The target is a DsrE family protein from Bacillota. The site approached by this nanobody spans helices, strands and loops, mixing charged and hydrophobic side chains. Every structure and outcome here is computed rather than measured.

Target sequence: MSNKVLIIIATGEKEKALTGFFFAINSLKNEWFESVKVVLMGPSENLMANNQELQELTSDIFKYESPFACRFIAENNGLSENLVGQGYEVEYVGPIIATFIKAGYLPMVY

Starting nanobody: QVQLQESGGGLVQAGGSLRLSCAASGNTLIFNAMGWYRQAPGKEREFVASILRSGNAEYADSVKGRFTISRDNAKNTVYLQMNSLKPEDTAVYYCAVGESYRLRRESRVDYWGQGTQVTVSS

The predicted pose of the binder on its target:
């Protein structure tokens, strides 16, 4: 059974994104898994760049991890500096996701 | 897989300073925590400091206020600035990296460096 989880947050819907972040944060805080990684790809990048309430509600993630955000989307929408400034690692996430899955991370998508 | 290259060890007088570096290469994408352990002769290896990709850092009580850990994520390199060195700091210092944030637990270290000697003379 995998003890490693990859949480992919792609939704543009506030409540779905929060659910994904809170699962990640609680999983890390309570040590439910050996490792938890978080990736933003898609509408979630605009959502997190532009919604201060969400930024504040999810900021605890940075005590544990640096979430990734997709560079292609971030650059196309002018979000890179904002997301980097919050603590996200802006990278091309296709290879990142593949690497984590090959390393035994079980993907969960929100 | 991941390879770790330590540098910066040496001989220094008590009260002096050293800066250790550890550069990671290979499949570095999957790890979060980078840090340092040390082992003095005849003693168990002990945690010194760790830092997450986010910049969040932890220190052993014995080095707080004297040592500063930092990292350069673009270079996949972690640094340990060691000030006010004491003879008790004499040890082999090991670079350590892990996928999870809990590098203070030795069982969470996924890769070890070969070690660099730090010797503090009185």
């Amino acid at each position: 059974m995998s003890n490693k989880v990859l949480i992919i947050i792609a939704t543009g819907e506030k409540e779905k994104a929060l659910t994904g972040f809170f699962f990640a944060i609680n999983s890390l805080k309570n040590e439910w898994f050996e490792s938890v990684k978080v990736v933003l790809m898609g509408p979630s990048e605009n959502l997190m760049a532009n919604n201060q309430e969400l930024q504040e509600l999810t900021s605890d993630i940075f005590k544990y991890e640096s979430p990734f955000a997709c560079r292609f989307i971030a650059e196309n929408n002018g979000l890179s500096e904002n997301l980097v400034g919050q603590g996200y690692e802006v990278e091309y996430v296709g290879p990142i996701i593949a690497t984590f899955i090959k390393a035994g991370y079980l993907p969960m998508v929100y | 897989q991941v390879q770790l290259q330590e540098s910066g060890g040496g001989l220094v007088q008590a009260g002096g300073s050293l800066r250790l570096s550890c550069a990671a290469s290979g499949n570095t994408l999957i790890f979060n925590a980078m840090g340092w352990y040390r082992q003095a002769p005849g003693k168990e290896r002990e945690f010194v400091a760790s830092i997450l990709r986010s910049g969040n850092a932890e220190y052993a009580d014995s080095v707080k206020g004297r040592f500063t850990i930092s990292r350069d994520n673009a270079k996949n390199t972690v640094y340990l600035q060691m000030n006010s060195l004491k003879p008790e700091d004499t040890a082999v210092y090991y670079c350590a990296v892990g996928e999870s944030y809990r590098l203070r637990r030795e069982s969470r270290v996924d890769y070890w460096g070969q070690g660099t000697q730090v010797t503090v003379s009185s």

Numbering is sequential along each chain, not an antibody scheme, and residues are the nanobody's unless marked as the target's. Each trial modifies the best design so far, called the reference.

## Trial 1

R102→L replaces a CDR3 arginine that lies against target E31 in a salt bridge. Is weaker binding predicted? No, better binding is predicted, and the change is kept. Leucine still rests on target E31, suggesting that packing matters more here than charge.

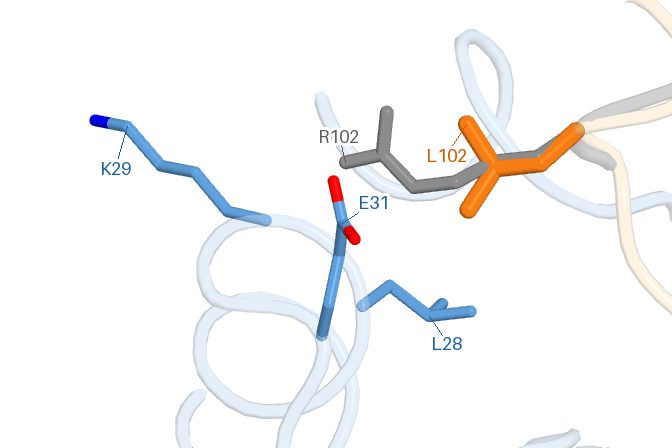
R102→L near target L28, K29 and E31, with the old side chain gray, the new orange and target residues blue. The close-ups each come from a single predicted structure, whose polar contacts are dashed; the description keeps to bonds found in a majority of the models.

## Trial 2

In CDR2, N56 grazes target F62 and K63. Does N56→S weaken or strengthen the association? Neither, by prediction, so the reference stays. Serine makes no lasting contact, and the asparagine probably contributes little.

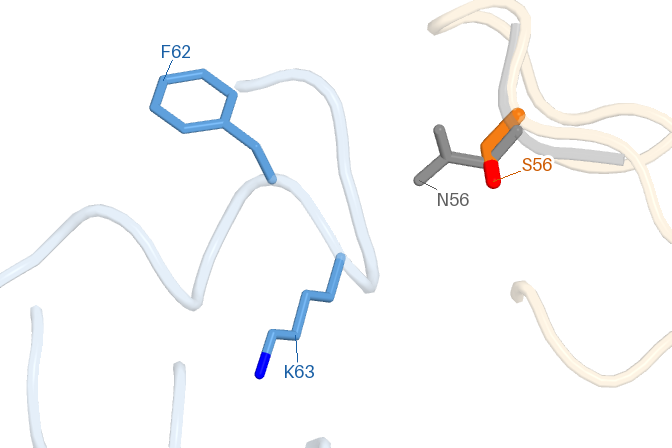
N56→S beside target F62 and K63.

## Trial 3

L29→V shortens a CDR1 residue touching target I96, while N56→R revisits the position grazing target F62 and K63. How does the pair affect the binder? It probably outperforms the reference, and both carry forward. Valine meets target F68, I96 and T99, while arginine remains peripheral. Valine's fit is the likelier explanation, though it is not tested alone.

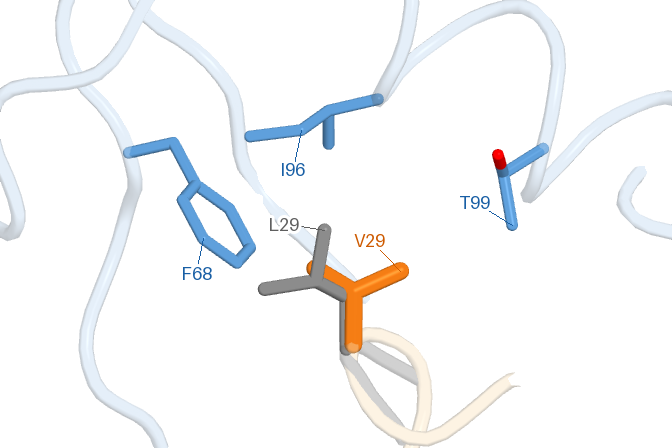
L29→V among target F68, I96 and T99.

## Trial 4

R56→K alters that peripheral arginine, and R105→S replaces one in CDR3 that bridges to target E31. How does the variant stack up? Far behind in predicted binding. Lysine skims target K63, serine has no steady partner, and D110 sits near the like-charged target E34. The lost bridge and this repulsion may both hurt.

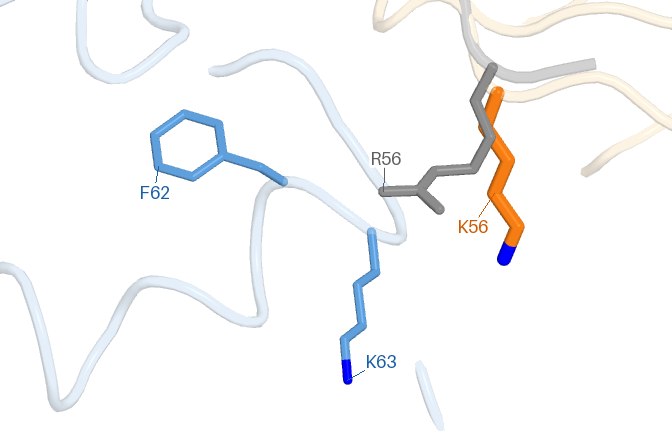
R56→K beside target F62 and K63.

## Trial 5

I30→V and F31→D in CDR1 join S100→L and Y101→H in CDR3. I30 touches target F100 and bonds through its backbone to target K37, which F31 brushes. S100 skims target E34, S35 and E65, while Y101 lies against target L28 and Y64, hydrogen-bonding to the former's backbone. Which is expected to bind more strongly, variant or reference? The reference, by a wide predicted margin. The variant cannot be placed reliably, so contacts offer no explanation.

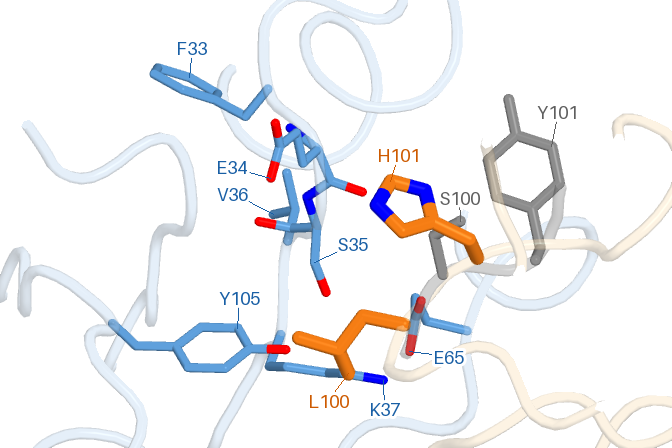
Y101→H and S100→L, laid onto the reference pose near target E34, S35 and E65.

## Trial 6

I30→L reshapes the residue contacting target K37 and F100, and D110→N neutralizes a CDR3 residue with no steady partner. Should we expect poorer binding? No, better binding is expected, and both are kept. Leucine spreads across target T99, F100 and A103, while asparagine stays free. Broader packing, less negative charge near target E34, or both could be responsible.

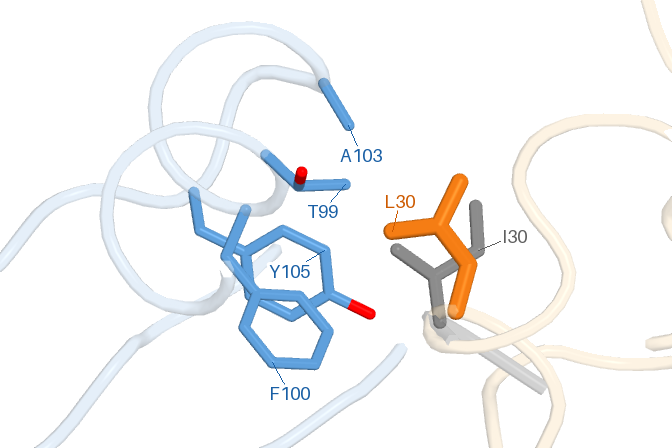
I30→L near target T99, F100 and A103.

## Trial 7

R53→Y replaces the CDR2 salt-bridge partner of target E89. With it come S100→E, beside target E34 and S35; Y101→H, at target L28 and Y64; and L102→V, at target E31. Is the association weakened or strengthened? Greatly weakened, the prediction says. No dependable pose emerges, leaving the cause unresolved.

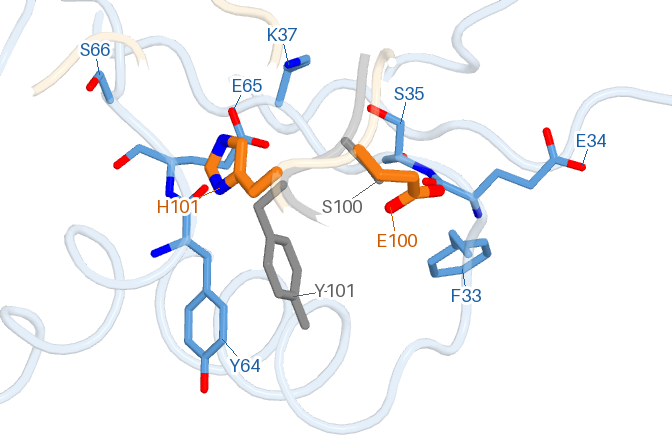
Y101→H and S100→E, laid onto the reference pose near target E34, S35 and Y64.

## Trial 8

S54→T adds a methyl group where CDR2 brushes target S66, while F31→I, E58→D and G98→A alter residues lacking steady contacts. What is their effect? The variant probably outperforms the reference and takes its place. Threonine settles against target F62 and S66, I31 grazes target K37, and the others stay clear. The methyl plausibly fills a gap, but no change is isolated.

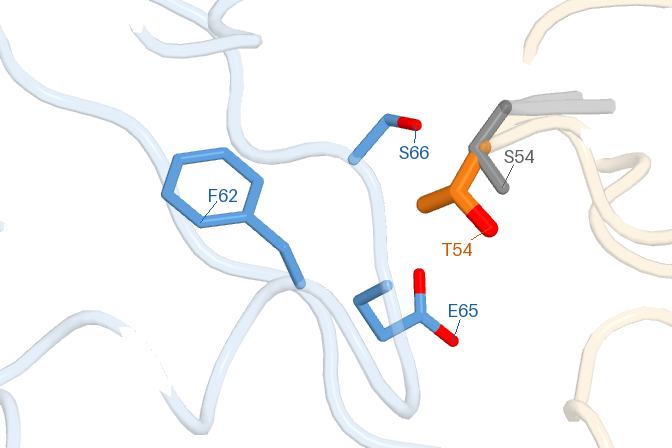
S54→T near target F62, E65 and S66.

## Trial 9

Y101→M removes the ring lying against target L28 and Y64. How does binding compare? It is predicted to fall behind. Methionine keeps only target Y64, losing the hydrogen bond to target L28, while L52 leaves target Y64 and T54 leaves target F62. Tyrosine seems both to anchor CDR3 and to support CDR2 packing.

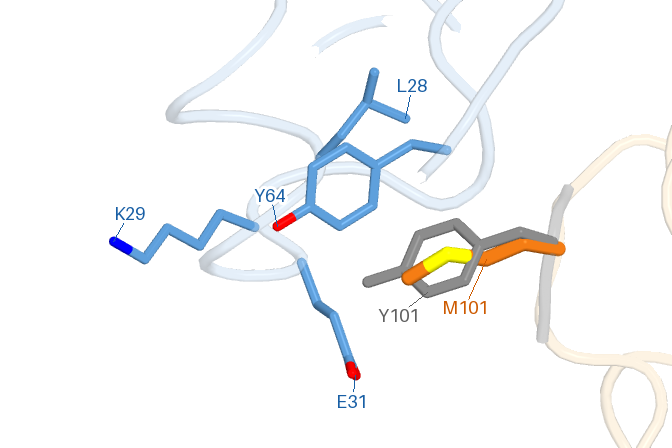
Y101→M near target L28 and Y64.

## Trial 10

V29→Y, L52→E and T54→Y alter residues resting on the target's I96 patch, its Y64, and its F62 and S66, respectively. E99→M replaces a CDR3 glutamate bonded to target K4, K37 and Y105. Which design is predicted to bind more strongly? The reference appears far stronger in the model. Y54 gains hydrogen bonds to the backbone of target G87 and Y88, but Y29 loses target T99, E52 leaves target Y64, and M99 keeps only its backbone bond to target K37. The losses apparently outweigh the gains.

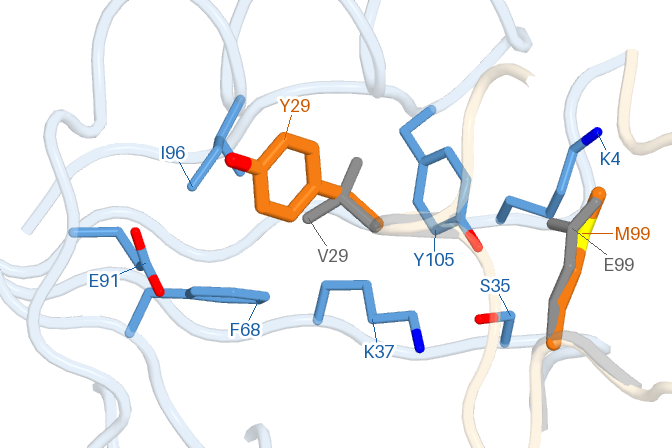
E99→M and V29→Y with target K4, K37, F68, I96 and Y105.

## Trial 11

L30→W enlarges the residue on target T99, F100 and A103, and Y101→L replaces the tyrosine on target L28 and Y64. Is weaker binding expected? Yes, much weaker binding is predicted. Without a trustworthy pose, crowding and loss of the tyrosine's hydrogen bond remain guesses.

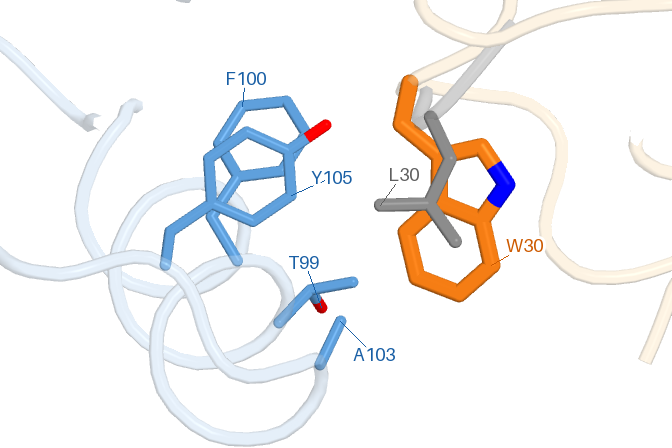
L30→W near target T99, F100 and A103.

## Trial 12

L30→F changes that same leucine, and T54→K replaces the threonine against target F62 and S66. Does the association loosen or tighten? It is predicted to loosen sharply. Phenylalanine adds target Y105, and lysine trades target F62 for target G87. However, N27 and V29 lose target T99 and L52 loses target Y64, so the larger side chains may displace their neighbors.

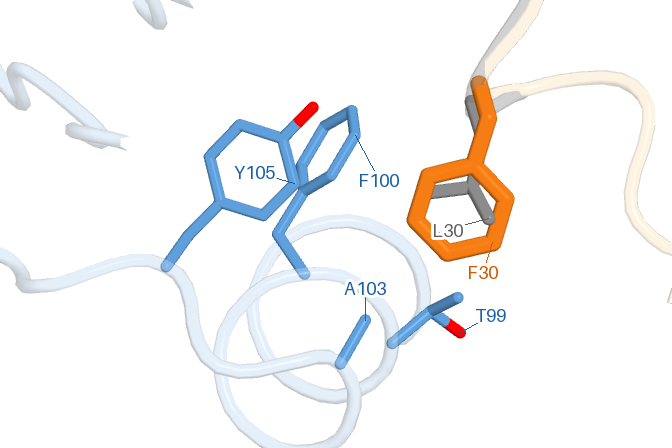
L30→F near target T99, F100, A103 and Y105.

## Trial 13

E99→Q neutralizes the partner of target K4, K37 and Y105, and L102→Y enlarges the residue on target E31. How does the binder fare? It probably underperforms the reference badly. Glutamine makes only backbone hydrogen bonds with target S35 and K37, tyrosine hardly reaches target E31, and R108 shifts there from target E34. Losing the salt bridge to target K4 is one plausible cost.

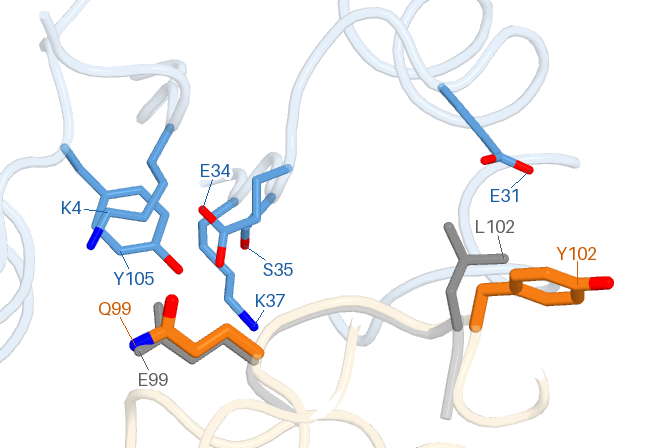
E99→Q and L102→Y with target K4, E31, K37 and Y105.

## Trial 14

S100→K lengthens a small residue now nestled against target S35. Where does the variant stand? Far behind in predicted binding. Lysine and R108 both bridge to target E31, but L102 loses its packing there, L52 leaves target Y64, and R108 loses its bond to target E34's backbone. New salt bridges seem unable to repay the disruption.

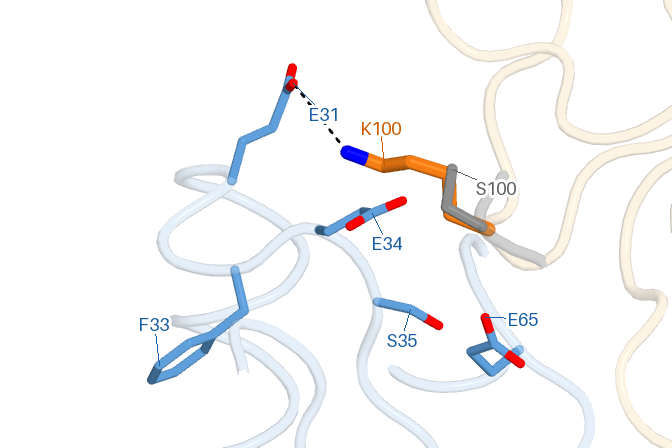
S100→K near target E31, E34 and S35.

## Trial 15

L30→F, at target T99, F100 and A103, now accompanies N110→A, at a residue brushing target E34. Which ranks higher, variant or reference? The reference is predicted to bind far more strongly. Phenylalanine again reaches target Y105 and N27 again loses target T99, while neither A110 nor R108 holds target E34. The repetition suggests that the ring fits poorly, though it is never tested alone.

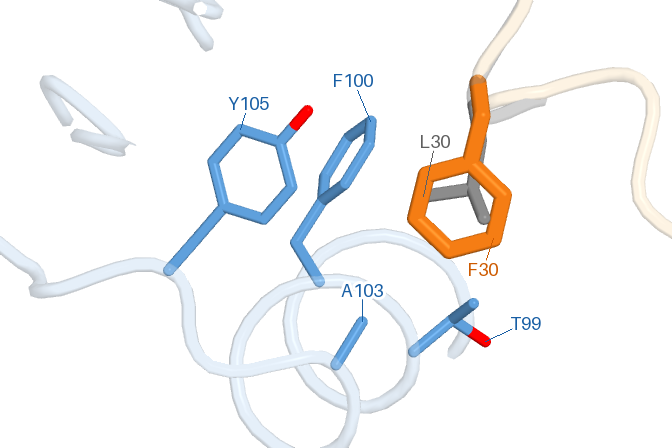
L30→F beside target T99, F100, A103 and Y105.

## Trial 16

I31→V and N110→Q alter light contacts with target K37 and E34, while L102→M and R105→Y replace partners of target E31. Should we expect binding to suffer? Yes, a large drop is expected. Methionine keeps its packing and glutamine bonds to target E34, but valine and tyrosine have no steady partners, R108 releases target E34, and L30 loses its bond to target K37. As in trial 4, the missing R105 bridge is a suspect.

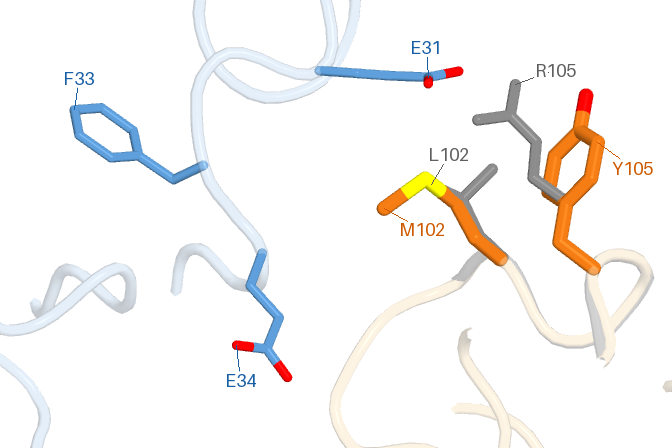
L102→M and R105→Y near target E31, F33 and E34.

## Trial 17

L30→I rebranches the residue on target T99, F100 and A103, and Y101→R replaces the ring on target L28 and Y64. Do they weaken or strengthen the association? They weaken it in the prediction. Isoleucine packs only against target F100. Arginine retains target Y64 and the hydrogen bond, and bridges to target E31, but stops packing against target L28. Reduced hydrophobic contact probably outweighs the added charge pair.

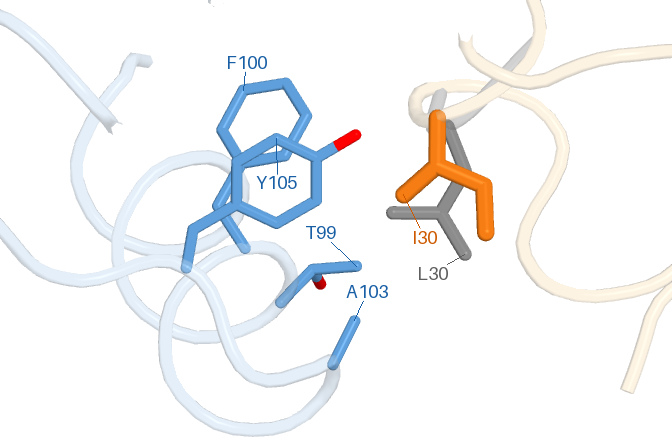
L30→I near target T99, F100 and A103.

## What the target favors

The best design comes from trial 8 and is predicted to bind far better than the start. It carries L29→V, I30→L, F31→I, S54→T, N56→R, E58→D, G98→A, R102→L and D110→N.

Final nanobody: QVQLQESGGGLVQAGGSLRLSCAASGNTVLINAMGWYRQAPGKEREFVASILRTGRADYADSVKGRFTISRDNAKNTVYLQMNSLKPEDTAVYYCAVAESYLLRRESRVNYWGQGTQVTVSS

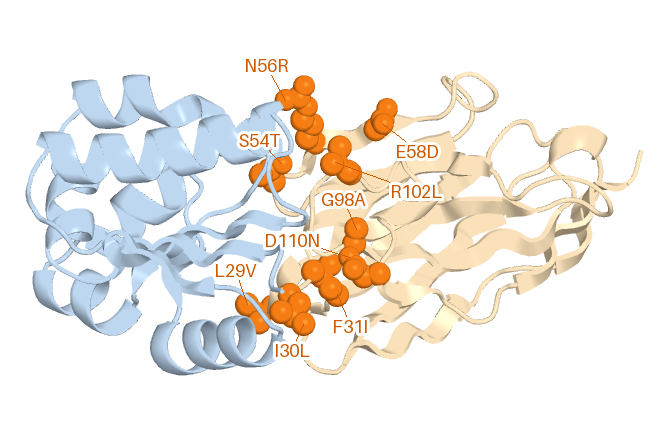
The final complex, with the target pale blue, the nanobody pale orange and changed side chains as orange spheres.

In CDR1, the predictions favor modest aliphatic side chains: V29 against target F68, I96 and T99, and L30 across target T99, F100 and A103. In CDR2, they favor compact packing, with L52 on target Y64 and T54 on target F62 and S66. N32 bonds to target Y64 and E65, and R53 to target E89, though neither is tested alone.

In CDR3, the favored design pairs acidic E99 with target K4, keeps S100 small, and uses Y101 for both packing and hydrogen bonding. Hydrophobic L102 and basic R105 share target E31, while R108 holds target E34.

The predictions discourage lysine at nanobody position 100 and replacing Y101. On evidence from combined changes, they also discourage aromatic rings at nanobody position 30 and removing the charges of E99 or R105. A new salt bridge or hydrogen bond seems a poor trade here when it costs existing packing.